# Side-chain changes in a nanobody against a Hyphomicrobiales cupin

The target was a cupin from Hyphomicrobiales, possibly one domain of a larger protein.

Target sequence: MIDFLTFAHLADIDLGELSPKPTSFEGDQREAARDLWASEDGRVEIGVWECTPGRFTASRDNNSEICHIVSGRVSLHGADGRVQEVGPGELLVLPLGWKGEWTIHEHTRKLYVLHHKG

The binder was a 122-residue nanobody, numbered sequentially along its chain rather than by an antibody scheme.

Starting sequence: QVQLQESGGGSVQPGGSLTLSCAASGYTISRHNFGWFRQAPGKENEGVAAIRSYNGRTTYADSVKGRFTISRDNAKDTVYLRMNSLKPEDTAIYYCASSIGLSLFGPSDAYWGQGTQVTVSS

The predicted pose of the binder on its target:
């Protein structure tokens, strides 16, 4: 049956054990995430992620990402030197091919939507 | 510290079978997406099979559908790739990868294993 889906309590659902962030370069950051949904072809994923304070590098070599900050406070550092703070209730888009850094100012939780290329 | 270690590679004749293992340490695999990727000499890295944490759903490259099976054993923190009906074109270094947003088109910001060689030749 084809029907709609809902996901409650994004701010406090259990994301499991925090693990080291592979690309962290400041603050020994840890992250956790939980997939909520994926499209049948696997090209779209929705989940929730959290990360401890610090800085890490990130790239969108194979996907684009839409992020809604649920709690916390972050800054995005672009390749051109632009810096933009993003906080609760705000939306952030990382298009396919983007590379840069994140600063996590306080423990942050985001809803993410990934759209994989191909 | 997080590590992924592949094993089970080797040489087989066409039509043979191998099972690769990817042992994870430093985190629990039940909440992570995993994939097998391969790189043949002179070729780009390509996705072979992936398994999702969300619902255990598997996806496969068209070239391996019906021949390869990805699975996981959460109690042993191990992901497997069972390869049947192997062909010379399956010759490659096979890598296990884990990330939050992993698909056959590649992970972003992933942990990678060191690789295990699979050679299919008569």
């Amino acid at each position: 049956m084809i029907d709609f889906l809902t996901f409650a309590h994004l701010a406090d659902i259990d994301l499991g054990e925090l693990s080291p962030k592979p690309t962290s370069f400041e603050g020994d950051q840890r992250e956790a995430a939980r997939d909520l949904w994926a499209s049948e072809d696997g090209r779209v994923e929705i989940g929730v992620w959290e990360c401890t304070p610090g800085r890490f590098t990130a790239s969108r070599d194979n996907n684009s990402e839409i992020c809604h900050i649920v709690s916390g406070r972050v800054s995005l550092h672009g390749a051109d030197g632009r810096v933009q703070e993003v906080g609760p209730g705000e939306l952030l888009v990382l298009p396919l091919g983007w590379k840069g850094e994140w600063t996590i100012h306080e423990h942050t939780r985001k809803l993410y939507v990934l759209h994989h290329k191909g | 510290q997080v590590q992924l270690q592949e094993s089970g590679g080797g040489s087989v004749q066409p039509g043979g079978s191998l099972t690769l293992s990817c042992a994870a340490s430093g985190y629990t695999i039940s909440r992570h997406n995993f994939g097998w990727f391969r790189q043949a000499p002179g070729k780009e890295n390509e996705g072979v099979a992936a398994i999702r944490s969300y619902n255990g759903r598997t996806t496969y490259a068209d070239s391996v559908k019906g021949r390869f099976t990805i699975s996981r054993d959460n109690a042993k923190d191990t992901v497997y790739l069972r390869m049947n009906s192997l062909k010379p074109e399956d010759t490659a270094i096979y890598y296990c990868a884990s990330s939050i947003g992993l698909s056959l088109f590649g992970p972003s910001d992933a942990y990678w294993g060191q690789g295990t060689q699979v050679t299919v030749s008569s």

The site on the target spanned a strand from Glu31 to Ala38, neighboring strands bearing Glu45 and His116, and loops around Pro20, Glu40, Asp61 and the C-terminus. All structures and shifts in binding were computed, not measured. The starting design served as the first lead.

## Trial 1

Asn33 in CDR1 was changed to Tyr, and Ile100 in CDR3 to Lys. Asn33 had hydrogen-bonded to target Asp35, while Ile100 lay against target Ala33 and Tyr112. Bearing these substitutions, the binder was predicted to bind about as strongly as before, and the lead stood.

The pose shifted. Tyr33 found no stable partner, while Lys100 hydrogen-bonded to target Ser19 and the Glu17 backbone. Binder Arg52 lost its salt bridge to target Glu45, which binder Leu102 and Ser103 now contacted. Gains and losses may have cancelled.

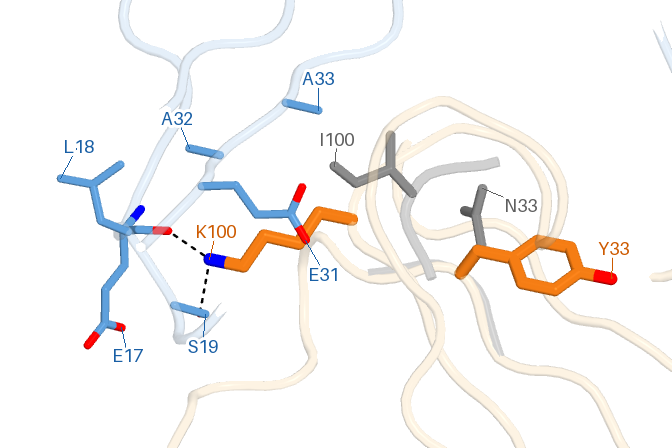
Ile100 to Lys and Asn33 to Tyr near target Glu17, Ser19 and Ala32, with the old binder laid onto the new pose (old side chains gray, new orange, target residues blue). Only one of the repeated predictions is pictured each time, with dashes for its possible hydrogen bonds; the text counts only contacts that most of the models share.

## Trial 2

Phe105 in CDR3, which rested against target Arg43, Lys117 and Gly118, was changed to Asn. The predicted effect on binding was neutral, and the change was not kept.

Asn105 hydrogen-bonded to the target's Lys117 backbone, and binder Arg57 gained a salt bridge to target Glu40. Polar contacts apparently made up for the ring.

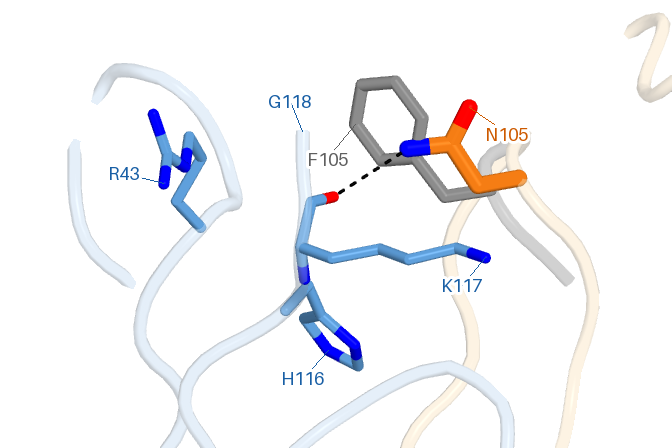
Phe105 to Asn beside target Arg43, Lys117 and Gly118.

## Trial 3

Tyr54 in CDR2 was changed to Leu, and Tyr111 in CDR3 to Trp. Tyr54 had covered target Asp35, Leu36 and Trp37; Tyr111 had touched target Pro22 and hydrogen-bonded to the Pro20 backbone. Under these changes, the modelled interface became stronger, and the variant became the current lead.

Leu54 touched only Asp35. Trp111 kept the backbone bond and lay against both prolines. Proline rings stack well on aromatic faces, so the larger indole plausibly helped, though neither change was tested alone.

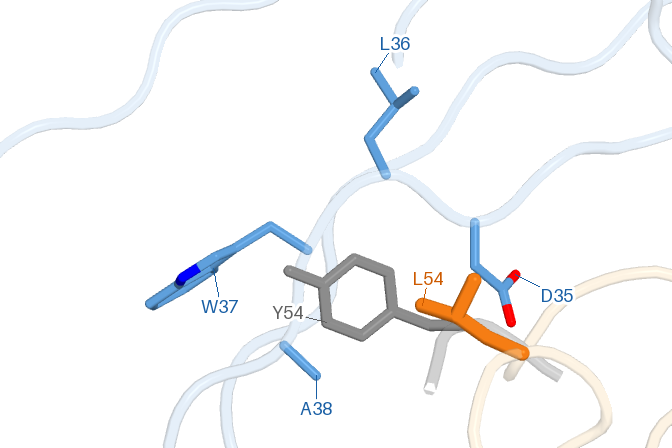
Tyr54 to Leu beside target Asp35, Leu36 and Trp37.

## Trial 4

Leu54, in contact with target Asp35, was changed to Phe, and Asp109 in CDR3 to Glu. Asp109 had formed a salt bridge with target Arg60 and a hydrogen bond to the Ser59 backbone. No effect on affinity was expected from the pair, and the lead stayed.

Phe54 only grazed Asp35. Glu109 preserved both polar links and also touched target Thr23 and Ala58, suggesting that either acid could serve here.

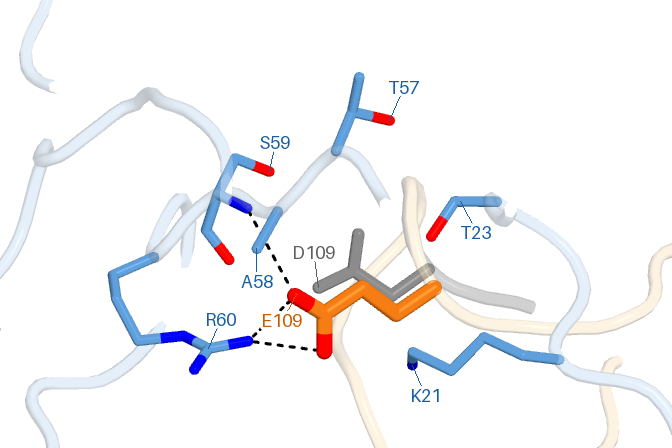
Asp109 to Glu near target Thr23, Ala58, Ser59 and Arg60.

## Trial 5

Ile100, resting on target Ala33, was changed to Phe. With this substitution, the binder's predicted strength was essentially unchanged, and Ile100 remained.

The ring spread across target Glu31, Ala32 and Ala33, but the broader contact brought no clear gain.

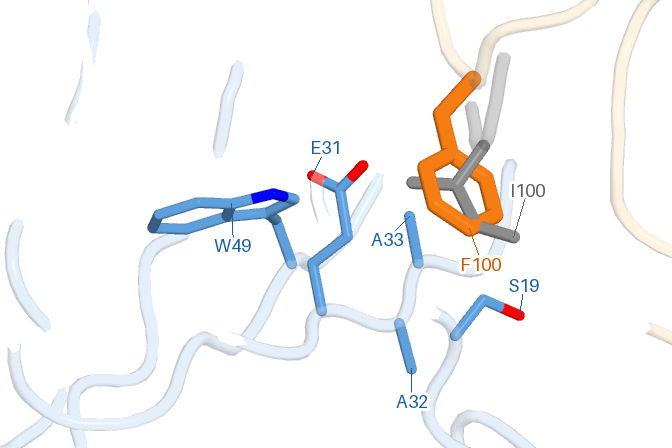
Ile100 to Phe over target Glu31, Ala32 and Ala33.

## Trial 6

Ser108 in CDR3, hydrogen-bonded to target Asp61, was changed to Asp. The computed effect on binding was favorable, and this became the current lead.

Asp108 nestled into the target loop, forming a salt bridge with Arg60 and hydrogen bonds to the backbone of Asp61, Asn62 and Asn63 and to both asparagine side chains. A carboxylate suits a cluster of amide donors, and this network probably outweighed repulsion from Asp61.

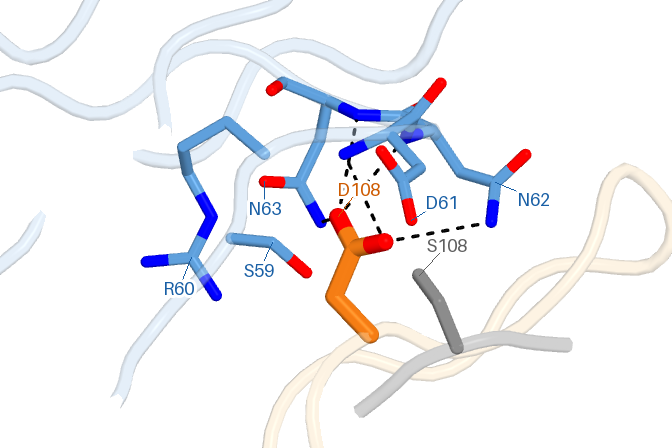
Ser108 to Asp at target Ser59 through Asn63, with the old binder laid onto the new pose.

## Trial 7

Ser103 in CDR3, which lay against target His116, was changed to Thr. Under this change, the interface was predicted to weaken, so Ser103 stayed.

Thr103 touched the same histidine, and the contacts did not explain the loss.

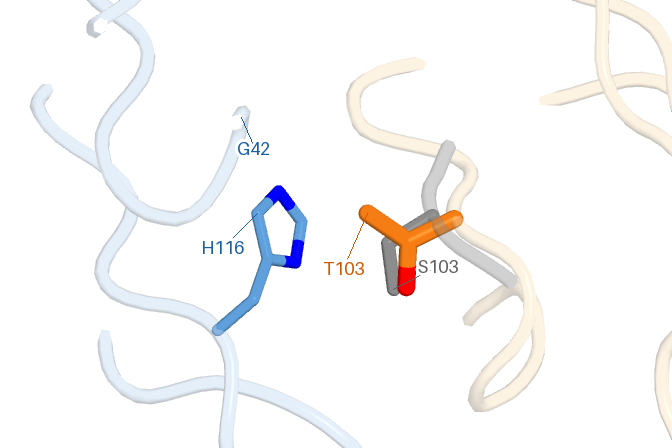
Ser103 to Thr near target Gly42 and His116.

## Trial 8

Leu54 was returned to Tyr, and Arg57 in CDR2 was changed to Leu. Leu54 had touched target Asp35, and Arg57 had hydrogen-bonded to the target's Ser39 backbone. The expected effect on affinity was detrimental, and both changes were dropped.

Tyr54 regained Leu36 and Trp37 on the target, while Leu57 merely brushed Glu40. Leucine offers no side-chain hydrogen bond or charge to this acidic loop, a possible cause, although Tyr54 may have contributed.

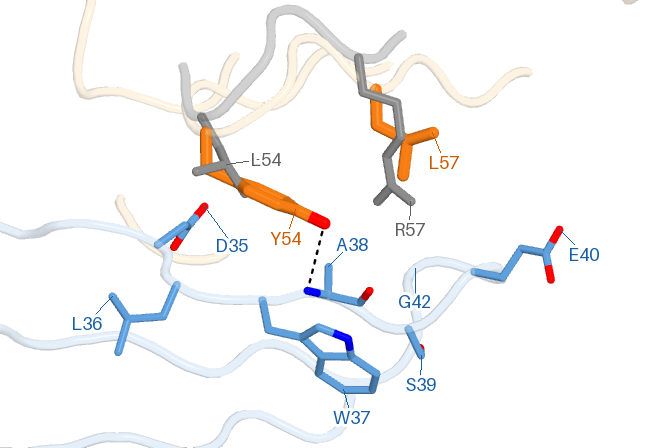
Leu54 to Tyr and Arg57 to Leu along target Asp35 through Glu40.

## Trial 9

Leu102 in CDR3 was changed to Tyr, and Asp109 to His. The Leu102 backbone had hydrogen-bonded to target Glu45, and Asp109 had engaged target Thr23, Ala58, Ser59 and Arg60. Bearing both substitutions, the binder was predicted to bind far less strongly, and the lead was retained.

The variant could not be placed reliably on the target. Removing the acid facing Arg60 or crowding the interface with tyrosine could each have been responsible.

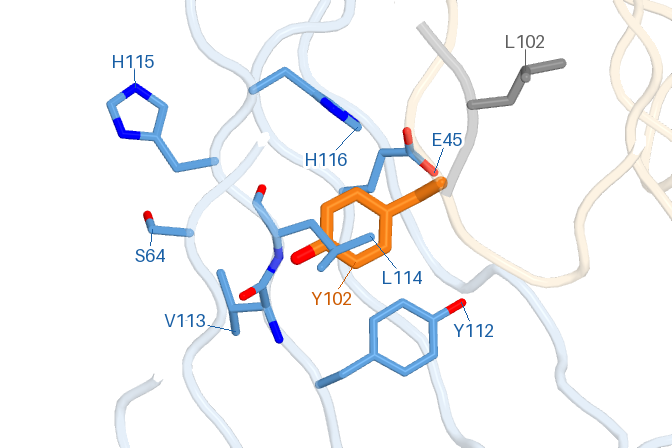
Leu102 to Tyr near target Glu45, Tyr112 and Leu114, with the variant laid onto the earlier design's pose.

## Trial 10

Gly101 in CDR3, in faint contact with target Glu45, Leu114 and His116, was changed to Ser. The modelled effect on binding was detrimental, and glycine was kept.

Ser101 hydrogen-bonded to target Asn63, but binder Ile100 lost contact with target Tyr112. The loop may have needed glycine's small size or backbone freedom.

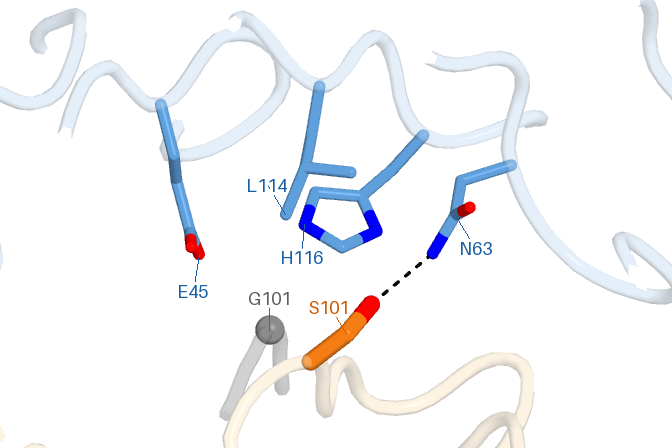
Gly101 to Ser among target Glu45, Asn63, Leu114 and His116.

## Trial 11

Tyr27 in CDR1, which leaned on target Ser19, was changed to Arg. Under this change, the predicted interface became much weaker, and the lead held.

Arg27 scarcely reached Ser19, and binder Val2 lost contact with target Pro20. The ring may have braced this edge of the binder in a way that a flexible, charged chain could not.

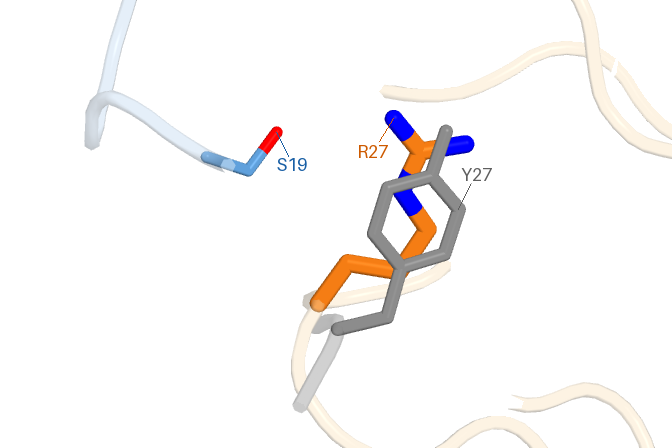
Tyr27 to Arg beside target Ser19.

## Trial 12

Asp108 was changed to Thr, and Ala110 in CDR3 to Val. Asp108 had gripped target Ser59 through Asn63, whereas Ala110 only skimmed target Pro22. The expected effect on affinity was severely detrimental, and neither change was kept.

No dependable bound arrangement emerged. Threonine probably could not sustain the carboxylate's network, but valine's added bulk could also have disturbed the loop.

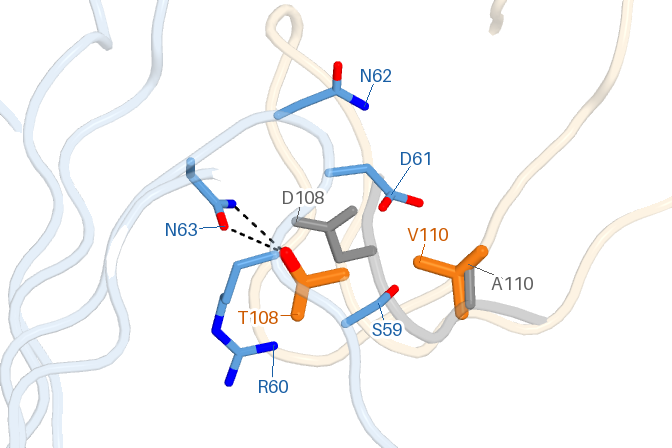
Asp108 to Thr and Ala110 to Val, shown with target Ser59 through Asn63.

## Trial 13

Arg31 in CDR1 was changed to Asn, and Ile100 to Phe. In the current lead, Arg31 made only glancing contact with target Leu15, Gly16 and Glu17, and Ile100 touched target Glu31, Ala33 and Tyr112. Bearing these substitutions, the binder was predicted to bind more strongly, and it became the current lead.

Asn31 hydrogen-bonded to the target backbone at Leu15 and Ala33, and Phe100 covered target Glu31 through Ala33. Phe100 alone had been neutral in trial 5, which pointed toward the short amide, though that test used an earlier lead.

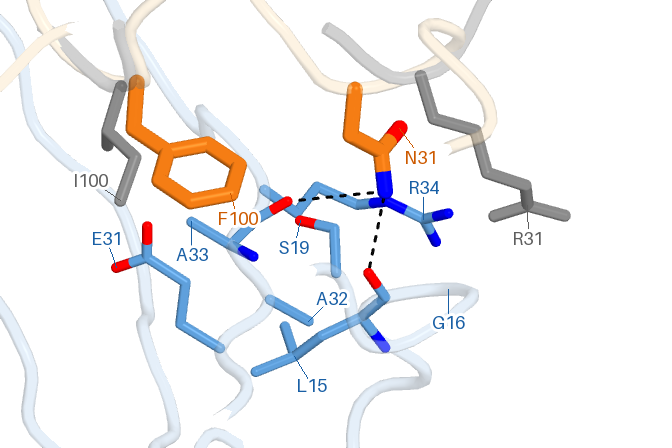
Arg31 to Asn and Ile100 to Phe near target Leu15 and Glu31 through Arg34.

## Trial 14

Ser103, still against target His116, was changed to Thr in this newer lead. The predicted effect on binding was neutral, and serine remained.

Thr103 kept the histidine contact, while binder Asp108 lost its links to target Arg60's charge and the Asn63 backbone. The contacts did not explain why the outcome differed from trial 7.

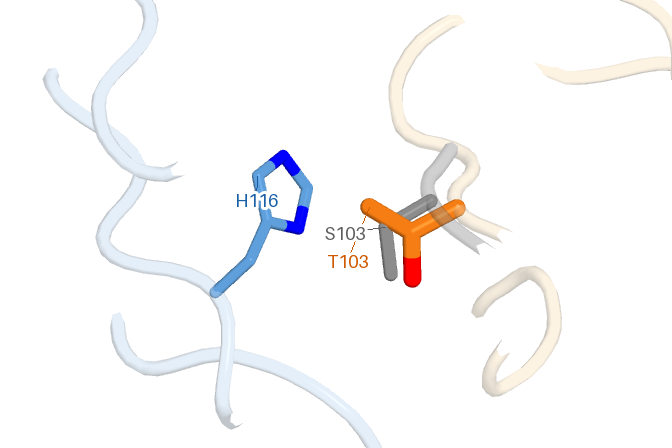
Ser103 to Thr beside target His116.

## Trial 15

Phe105 was changed to Gly, and Gly106 in CDR3 to Ile. Phe105 had lain against target Lys117 and Gly118, and Gly106 had brushed target Asn62. Under these changes, the modelled interface became neither stronger nor weaker, leaving the lead in place.

Gly105 only grazed Asn62. The Ile106 backbone took over a hydrogen bond to that residue from binder Pro107, and binder Ser103 left target His116. This stretch seemed able to rearrange at little cost.

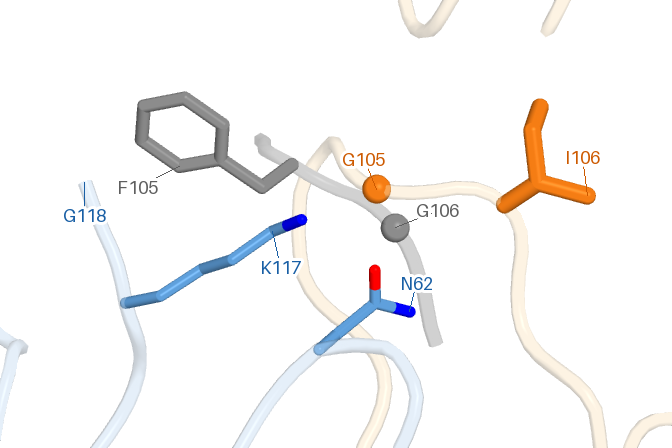
Phe105 to Gly and Gly106 to Ile near target Asn62, Lys117 and Gly118.

## Trial 16

Asn33, lightly touching target Asp35 and Glu45, was changed to Asp. Asp108, bound into target Ser59 through Asn63, was returned to Ser. The expected effect on affinity was detrimental, and the variant was set aside.

Asp33 placed a negative charge near both target acids, and Ser108 made only a hydrogen bond to the target's Ser59 backbone. Trial 6 suggested that losing Asp108 mattered, and repulsion may have added to the cost.

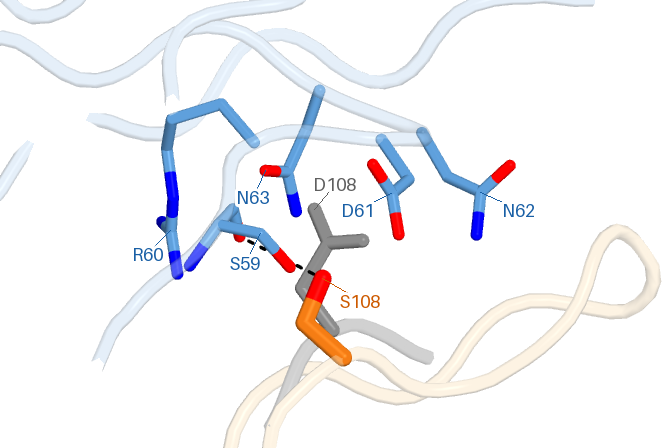
Asp108 to Ser at target Ser59 through Asn63.

## Trial 17

Phe105, against target Lys117 and Gly118, was changed to Asn in the current lead. With this substitution, the binder was predicted to bind about as strongly, and Phe105 stayed.

Asn105 touched Lys117 and hydrogen-bonded to its backbone. As in trial 2, the ring appeared dispensable.

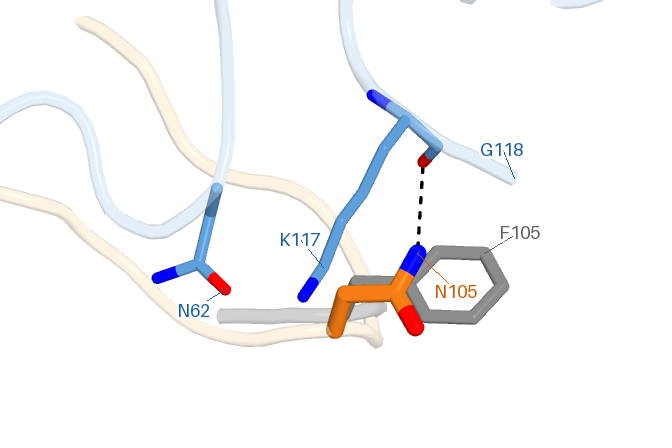
Phe105 to Asn near target Asn62, Lys117 and Gly118.

## The final design

The best design came from trial 13 and carried Arg31 to Asn, Tyr54 to Leu, Ile100 to Phe, Ser108 to Asp and Tyr111 to Trp. It was predicted to bind far better than the start, with moderate confidence in the modelled interface.

Final sequence: QVQLQESGGGSVQPGGSLTLSCAASGYTISNHNFGWFRQAPGKENEGVAAIRSLNGRTTYADSVKGRFTISRDNAKDTVYLRMNSLKPEDTAIYYCASSFGLSLFGPDDAWWGQGTQVTVSS

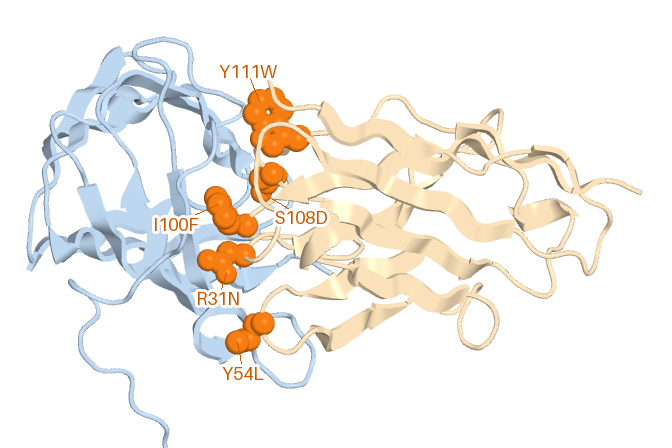
The whole final complex, with the target pale blue, the binder pale orange and side chains that differ from the start as orange spheres.

## What this target wants from a binder

The predictions most clearly favored Asp at binder position 108, accepting hydrogen bonds from the target's Asp61 to Asn63 loop, with an acid at 109 facing target Arg60. They also favored aromatic rings at the target's Ser19 to Pro22 loop: Tyr27 and, with less direct evidence, Trp111.

Asn31, reaching the target backbone, and Leu54, over target Asp35, each arrived in a successful pair and could not be credited alone. Binder Arg52 and Arg57 complemented the acidic surface at target Glu45 and Glu40. Position 100 accepted Ile or Phe over target Ala33, and position 105 tolerated quite different side chains.

The predictions argued against Arg at binder position 27 and Ser in place of Gly101, and Thr at 103 never helped. Evidence from paired changes also cautioned against removing the acids at 108 or 109, adding bulk at 102 or 110, replacing Arg57 with Leu, or placing an acid at 33 beside target Asp35 and Glu45.